Interviewer: The target is a CbbY family protein from Alphaproteobacteria, with this sequence: MSYKAVLFGSIGTLAETSDLQRDAFNEAFKISGLDWFWDEDIYRKLLSKSGGTTRINDYAKDTSIEIDGKKIRNLKTKIFNEYLNKHKVEPRDGVKEIIQFCKKNKIKIGLASSTTSNNINSIFNSLRGRIEKKDFDFIGNNEFILREKPYPDIYNYALKYLNINSEECVAIEDTEESLNSALSADIKCIAFPGKYHTQYEFDGNYLKVNKLSKKIFNK

The starting minibinder is: SFDLNAQNRKDFRELKRAFSKFRKTGDTKEVEAVVEKLSAITTNEYLILLLDFVKRQVAAFKAQ

Backbone model:
Amino acid sequence: MSYKAVLFGSIGTLAETSDLQRDAFNEAFKISGLDWFWDEDIYRKLLSKSGGTTRINDYAKDTSIEIDGKKIRNLKTKIFNEYLNKHKVEPRDGVKEIIQFCKKNKIKIGLASSTTSNNINSIFNSLRGRIEKKDFDFIGNNEFILREKPYPDIYNYALKYLNINSEECVAIEDTEESLNSALSADIKCIAFPGKYHTQYEFDGNYLKVNKLSKKIFNK
Amino acid sequence: SFDLNAQNRKDFRELKRAFSKFRKTGDTKEVEAVVEKLSAITTNEYLILLLDFVKRQVAAFKAQ
Repeated sequence: MSYKAVLFGSIGTLAETSDLQRDAFNEAFKISGLDWFWDEDIYRKLLSKSGGTTRINDYAKDTSIEIDGKKIRNLKTKIFNEYLNKHKVEPRDGVKEIIQFCKKNKIKIGLASSTTSNNINSIFNSLRGRIEKKDFDFIGNNEFILREKPYPDIYNYALKYLNINSEECVAIEDTEESLNSALSADIKCIAFPGKYHTQYEFDGNYLKVNKLSKKIFNK
Repeated sequence: SFDLNAQNRKDFRELKRAFSKFRKTGDTKEVEAVVEKLSAITTNEYLILLLDFVKRQVAAFKAQ
């Protein structure tokens, strides 16, 4: 059976934003009066163990400093969006090639992201001239779903929007939590960990790649 | 159609708010009232599917 669609699960599967995200964390720490600096080695270790607000809270425990992890994470997200509006970012390895392959072969292209519309707009602005919104047959956001990943809600919505069956689709995800969202919708998912996650652990039996190629469509 | 116009988005946000409160508190009254109201007026195919899903979630919770 040939695939009829590819679903990118997050903006992190499209664009190389890892250094901008690390810079946004470090700027958020500075603004918050914290004497923290996450270099590449520290950031890589932190990403391998936990994600999101948990990452900030776990780091704070090691330093014996009490902080508001949610406030810092929200500030980091604001700074990250500002960086995306100022900077061009590069597509990740093989992403443009997959998009071009899908267009040639009439394979639908979706972004099954549950992030905010503002964040989606910022990433496409930073990708301008390389990957455009018009390249996508479906772009999701948090306004389409009742439950966030790892629930399958965004993927179930994408399948119905595109009018395709789950077995006709392949998903691409950069974290285990998000990959489990696709699997809960009965969609085959390729693990595509980011720059700092190249040794990222996945508990299930996943095909893991560091570069996308048309081989993701092989059975 | 699964597309959401301005009115459907308002209805979706109301449903999402009520469902989220139900998930956090276990209180079924508000979410049931919203499901009943929107089920009576919506013609949007996606909202109809979501209302049915929420109705089943609430029923499963009550059966525990």

Designer: All structures and binding effects here are computed estimates that only experiments could confirm.

Interviewer: What do the binder substitutions D3Y and V54A do?

Designer: Predicted affinity is lower, so the start remains the running best. Loop residue D3 grazes target Y161, and V54 in helix 3 grazes target L146. Neither replacement keeps a steady contact. Binder F53 also loses target L146, though other contacts form, leaving the cause unclear.

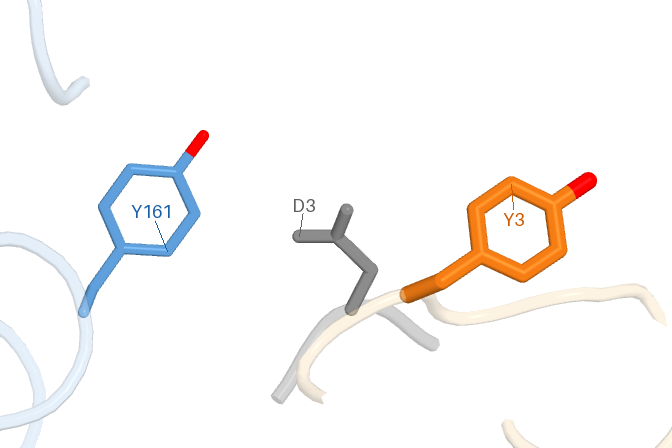
D3Y beside target Y161, with the old side chain gray, the new one orange and target residues blue. The close-ups each come from a single predicted structure, whose polar contacts are dashed; the text goes by what most predictions agree on, which may be fewer bonds.

Interviewer: What about F19R with F53V?

Designer: This variant is predicted to bind far more weakly. The original rings, in helices 1 and 3, both rest against target L146 and R147. Without them the binder has no reliable placement, plausibly because so much nonpolar cover is gone.

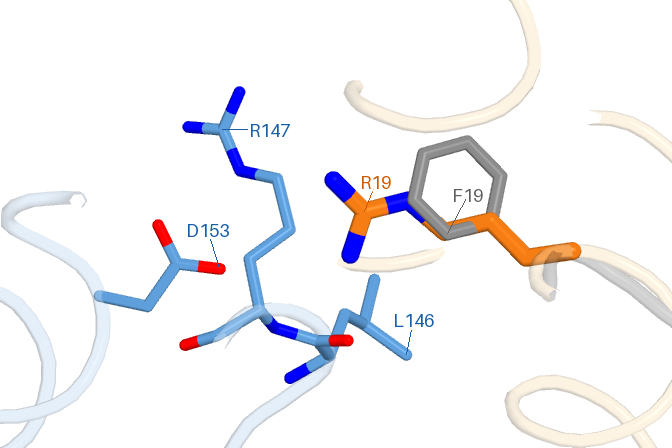
F19R overlaid on the earlier pose, with target L146, R147 and D153.

Interviewer: And R23M with Y46H?

Designer: The modelled interaction gets weaker. In helix 3, Y46 hydrogen-bonds to the backbone of target F144, whereas the shorter histidine bonds to target Y157. The binder shifts, and its positions 19, 23 and 53 all lose target R147. Either substitution could be responsible.

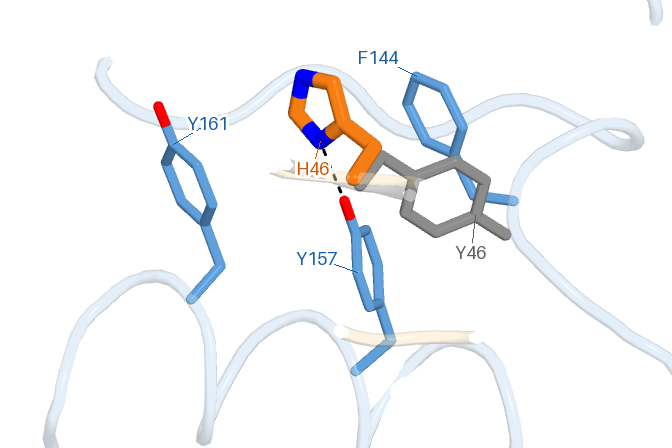
Y46H with target F144, Y157 and Y161, the old binder overlaid on the new pose.

Interviewer: How do R23E and Y46F compare with the running best?

Designer: They are predicted to impair binding. F46 still lies against target F144 and Y157 but lacks the hydroxyl for the backbone hydrogen bond. In helix 1, E23 only brushes target R147, so the opposite charge apparently offers too little in return.

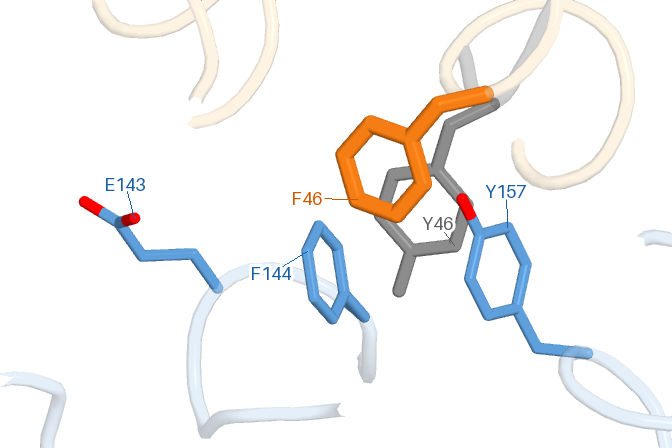
Y46F with target E143, F144 and Y157, the old binder overlaid on the new pose.

Interviewer: What happens with Y46L and L50V?

Designer: Predicted affinity is lower. Leucine also keeps target F144 and Y157 while giving up the hydrogen bond. One helical turn along, V50 still meets target L146, but binder F19 and R23 lose target R147.

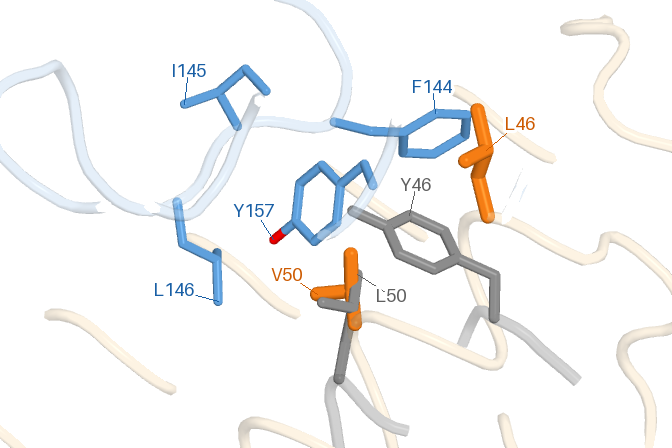
Y46L and L50V with target F144, I145, L146 and Y157.

Interviewer: And F12Q with F53A?

Designer: The variant is predicted to bind much worse, and its position is uncertain. F12 in helix 1 normally spans target E143 through L146, while F53 covers target L146 and R147. A polar amide and a methyl group probably cannot replace those broad rings.

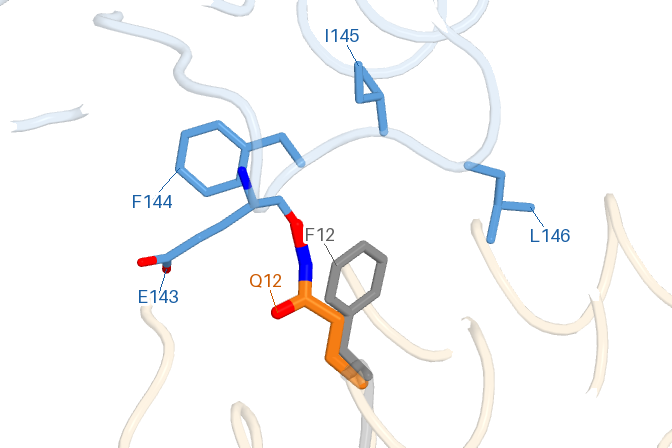
F12Q with target E143, F144, I145 and L146.

Interviewer: What comes of F2M and L49Y?

Designer: They are predicted to improve binding, and this becomes the running best. In the binder's opening loop, F2 meets only target K160, while M2 also reaches target Y157 and Y161, perhaps because it can bend to fit. Y49 in helix 3 keeps leucine's contact with target K160. Neither substitution can be credited alone.

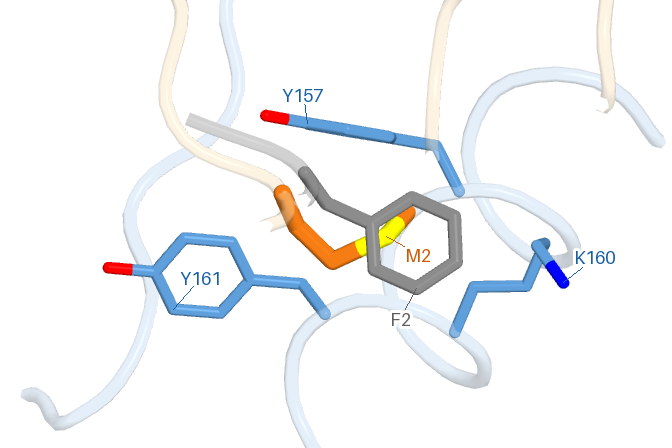
F2M with target Y157, K160 and Y161.

Interviewer: How about K16M and Y46E on that background?

Designer: The modelled interaction gets far weaker, with no dependable arrangement. K16 in helix 1 normally hydrogen-bonds to the target backbone at N142 and I145, as Y46 does at F144. Neither new side chain is suited to donating such bonds, which may explain the drop.

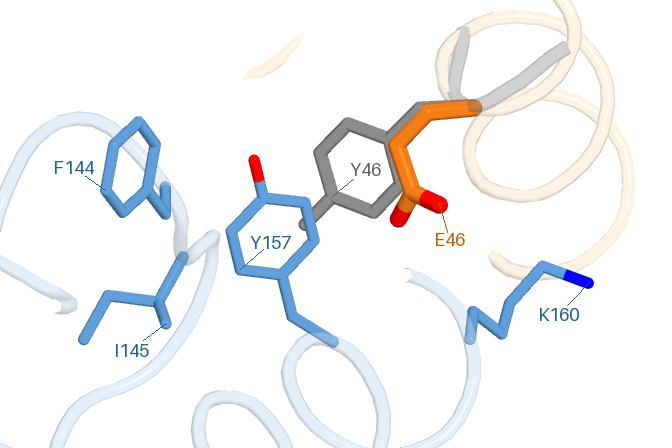
Y46E overlaid on the earlier pose, with target F144, I145, Y157 and K160.

Interviewer: What do D3E and L4F do?

Designer: Predicted affinity is higher, so both loop substitutions carry forward. E3 gives up aspartate's faint contact with target Y161. F4 grazes target E143, where L4 in the preceding design has no steady partner. These small differences don't explain the gain.

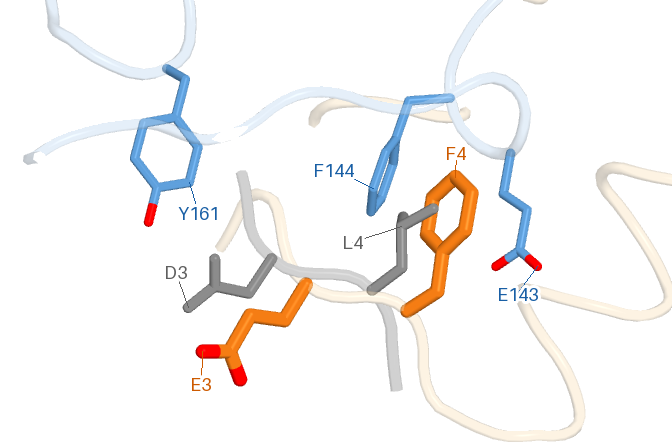
L4F and D3E with target E143, F144 and Y161.

Interviewer: And M2N with K16I?

Designer: That variant is predicted to bind far more weakly. The short, polar N2 loses target Y157, K160 and Y161. I16 touches target I145 but cannot make lysine's hydrogen bonds. Binder F12 also loses most of its footprint, and new contacts from binder F4 and V54 seem not to compensate.

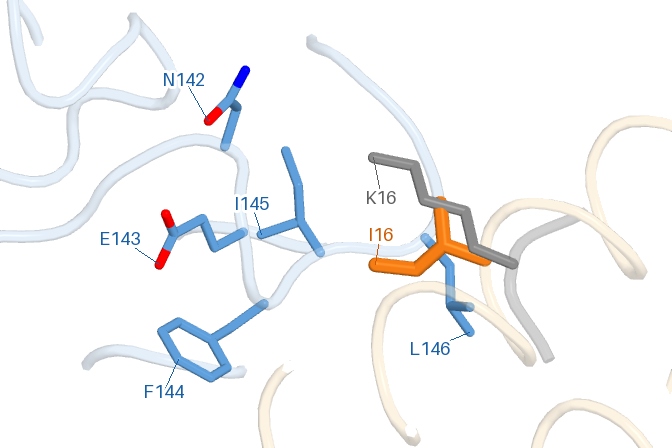
K16I with target N142, E143, F144, I145 and L146.

Interviewer: What about K16L with Q57W?

Designer: Predicted affinity is much lower. L16 stays against target L146, and W57 meets target R147 more fully than glutamine does. However, lysine's backbone bonds disappear and binder F19 loses target R147. This suggests that nonpolar contact cannot stand in for the lysine's amino group.

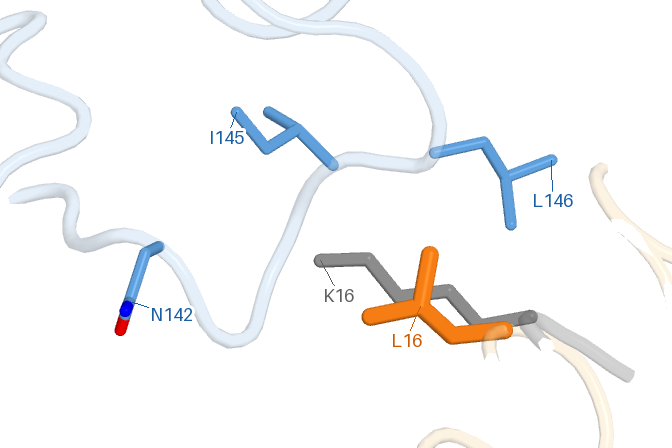
K16L with target N142, I145 and L146.

Interviewer: How do A18L and K37E fare?

Designer: Predicted binding is essentially unchanged, and the running best stays. These positions, in helices 1 and 2, have no steady target contact before or after.

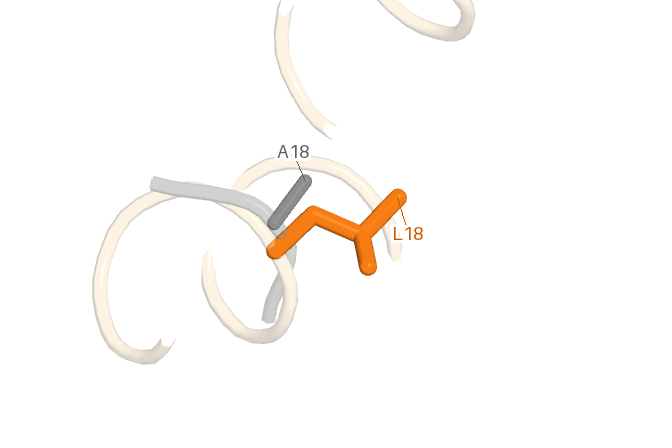
A18L, with no target residue close enough to draw.

Interviewer: And F4I with F19R?

Designer: They are predicted to impair binding. I4 brushes target F144 and Y157 instead of E143. R19 keeps target L146 but loses R147, possibly through repulsion between like charges. Binder R23 also loses target R147 and its hydrogen bond to target Y151, and binder K16 loses its bond to target N142.

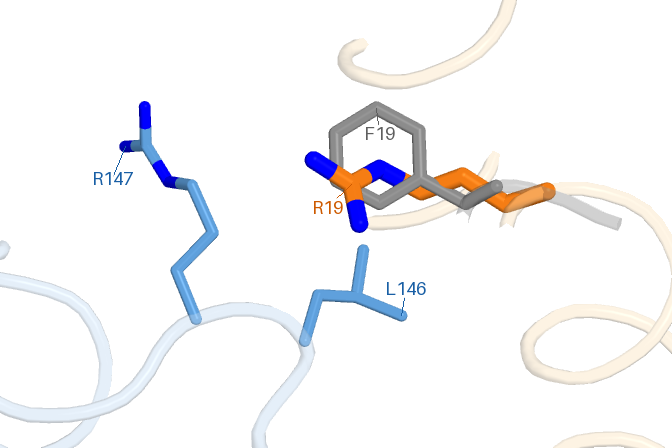
F19R with target L146 and R147.

Interviewer: What happens with T42I and Y49W?

Designer: The variant is predicted to bind more tightly and becomes the running best. W49 keeps target K160 and adds N156, plausibly through its larger ring system. Loop position 42 has no steady target contact either way, though an indirect contribution remains possible.

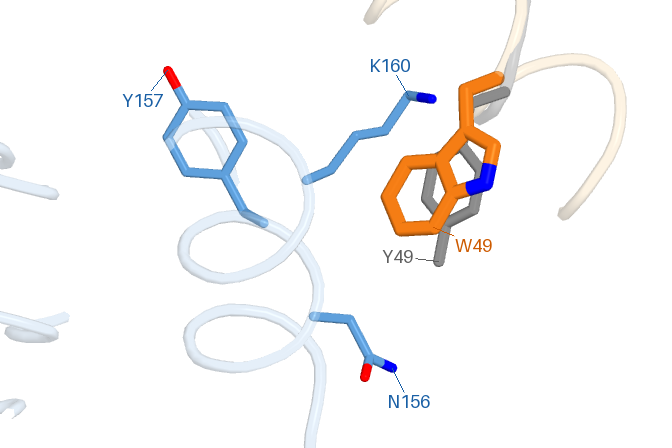
Y49W with target N156, Y157 and K160.

Interviewer: What about F12I with L15M?

Designer: The modelled interaction gets much weaker. Of the target stretch from E143 to L146, I12 keeps only F144, suggesting that a branched chain cannot cover what a flat ring does. Position 15, also in helix 1, has no steady target contact with either side chain. Hydrogen bonds from binder E3 to target Y161 and binder K16 to target I145 also vanish.

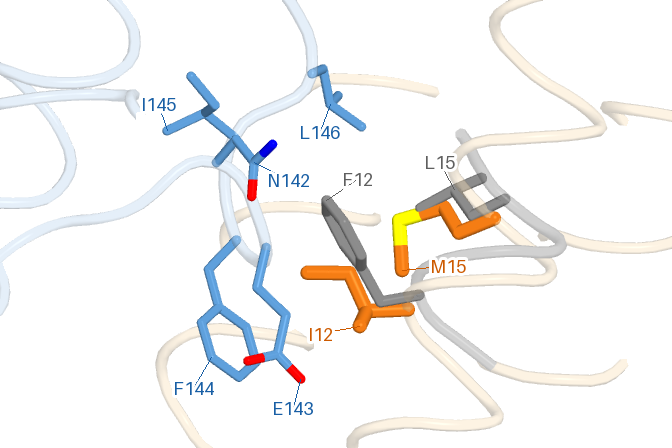
F12I and L15M with target N142, E143, F144, I145 and L146.

Interviewer: And F19Y with Y46H?

Designer: This pair is predicted to bind far worse, with no trustworthy placement. Histidine may again miss the backbone of target F144, and the added hydroxyl at 19 may fit poorly beside target L146 and R147. Both explanations are tentative.

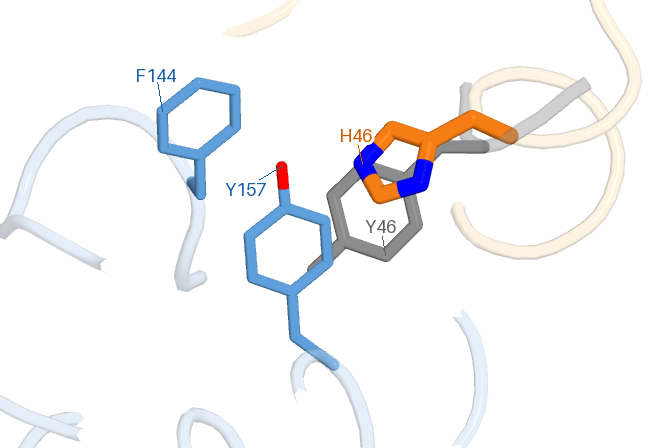
Y46H overlaid on the earlier pose, with target F144 and Y157.

Interviewer: Which design is best overall?

Designer: The one carrying F2M, D3E, L4F, T42I and L49W, the last by way of tyrosine. Its predicted affinity is far higher than the start's, and its interface is modelled with confidence.

Its sequence is: SMEFNAQNRKDFRELKRAFSKFRKTGDTKEVEAVVEKLSAIITNEYLIWLLDFVKRQVAAFKAQ

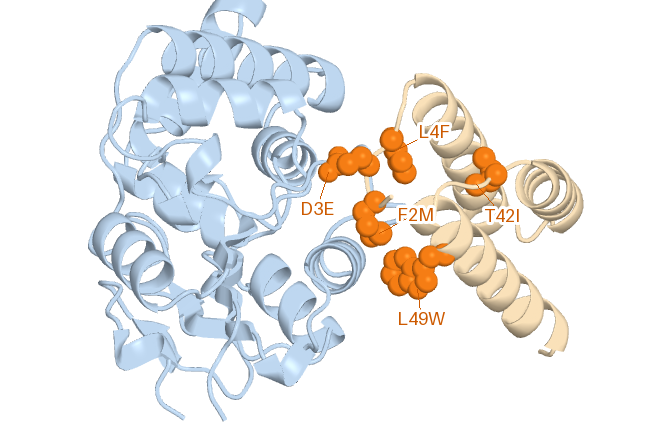
The final complex, with the target pale blue, the binder pale orange and side chains that differ from the start as orange spheres.

Interviewer: What does this target want from a binder?

Designer: The predictions favor nonpolar cover over the target loop from N142 to R147, combined with hydrogen bonds to its backbone. Binder F12, F19, L50 and F53 supply the cover, while K16 and Y46 donate the bonds. Binder R23 lies against target R147 and bonds to target Y151.

Along the target helix carrying N156, Y157, K160 and Y161, they favor flexible, nonpolar methionine at binder position 2 and a large aromatic at 49. In the final model, binder F4 also rests on target F144, and binder E3 bonds to target Y161. Salt bridges join binder R9 and R13 to target E143 and binder E45 to target K160, though no variant substitutes those binder residues.

The predictions disfavor smaller side chains at binder positions 12 and 53, more polar ones at 2 and 19, nonpolar ones at 16, and every replacement tried for Y46. Since all substitutions come in pairs, these preferences for individual positions remain inferences.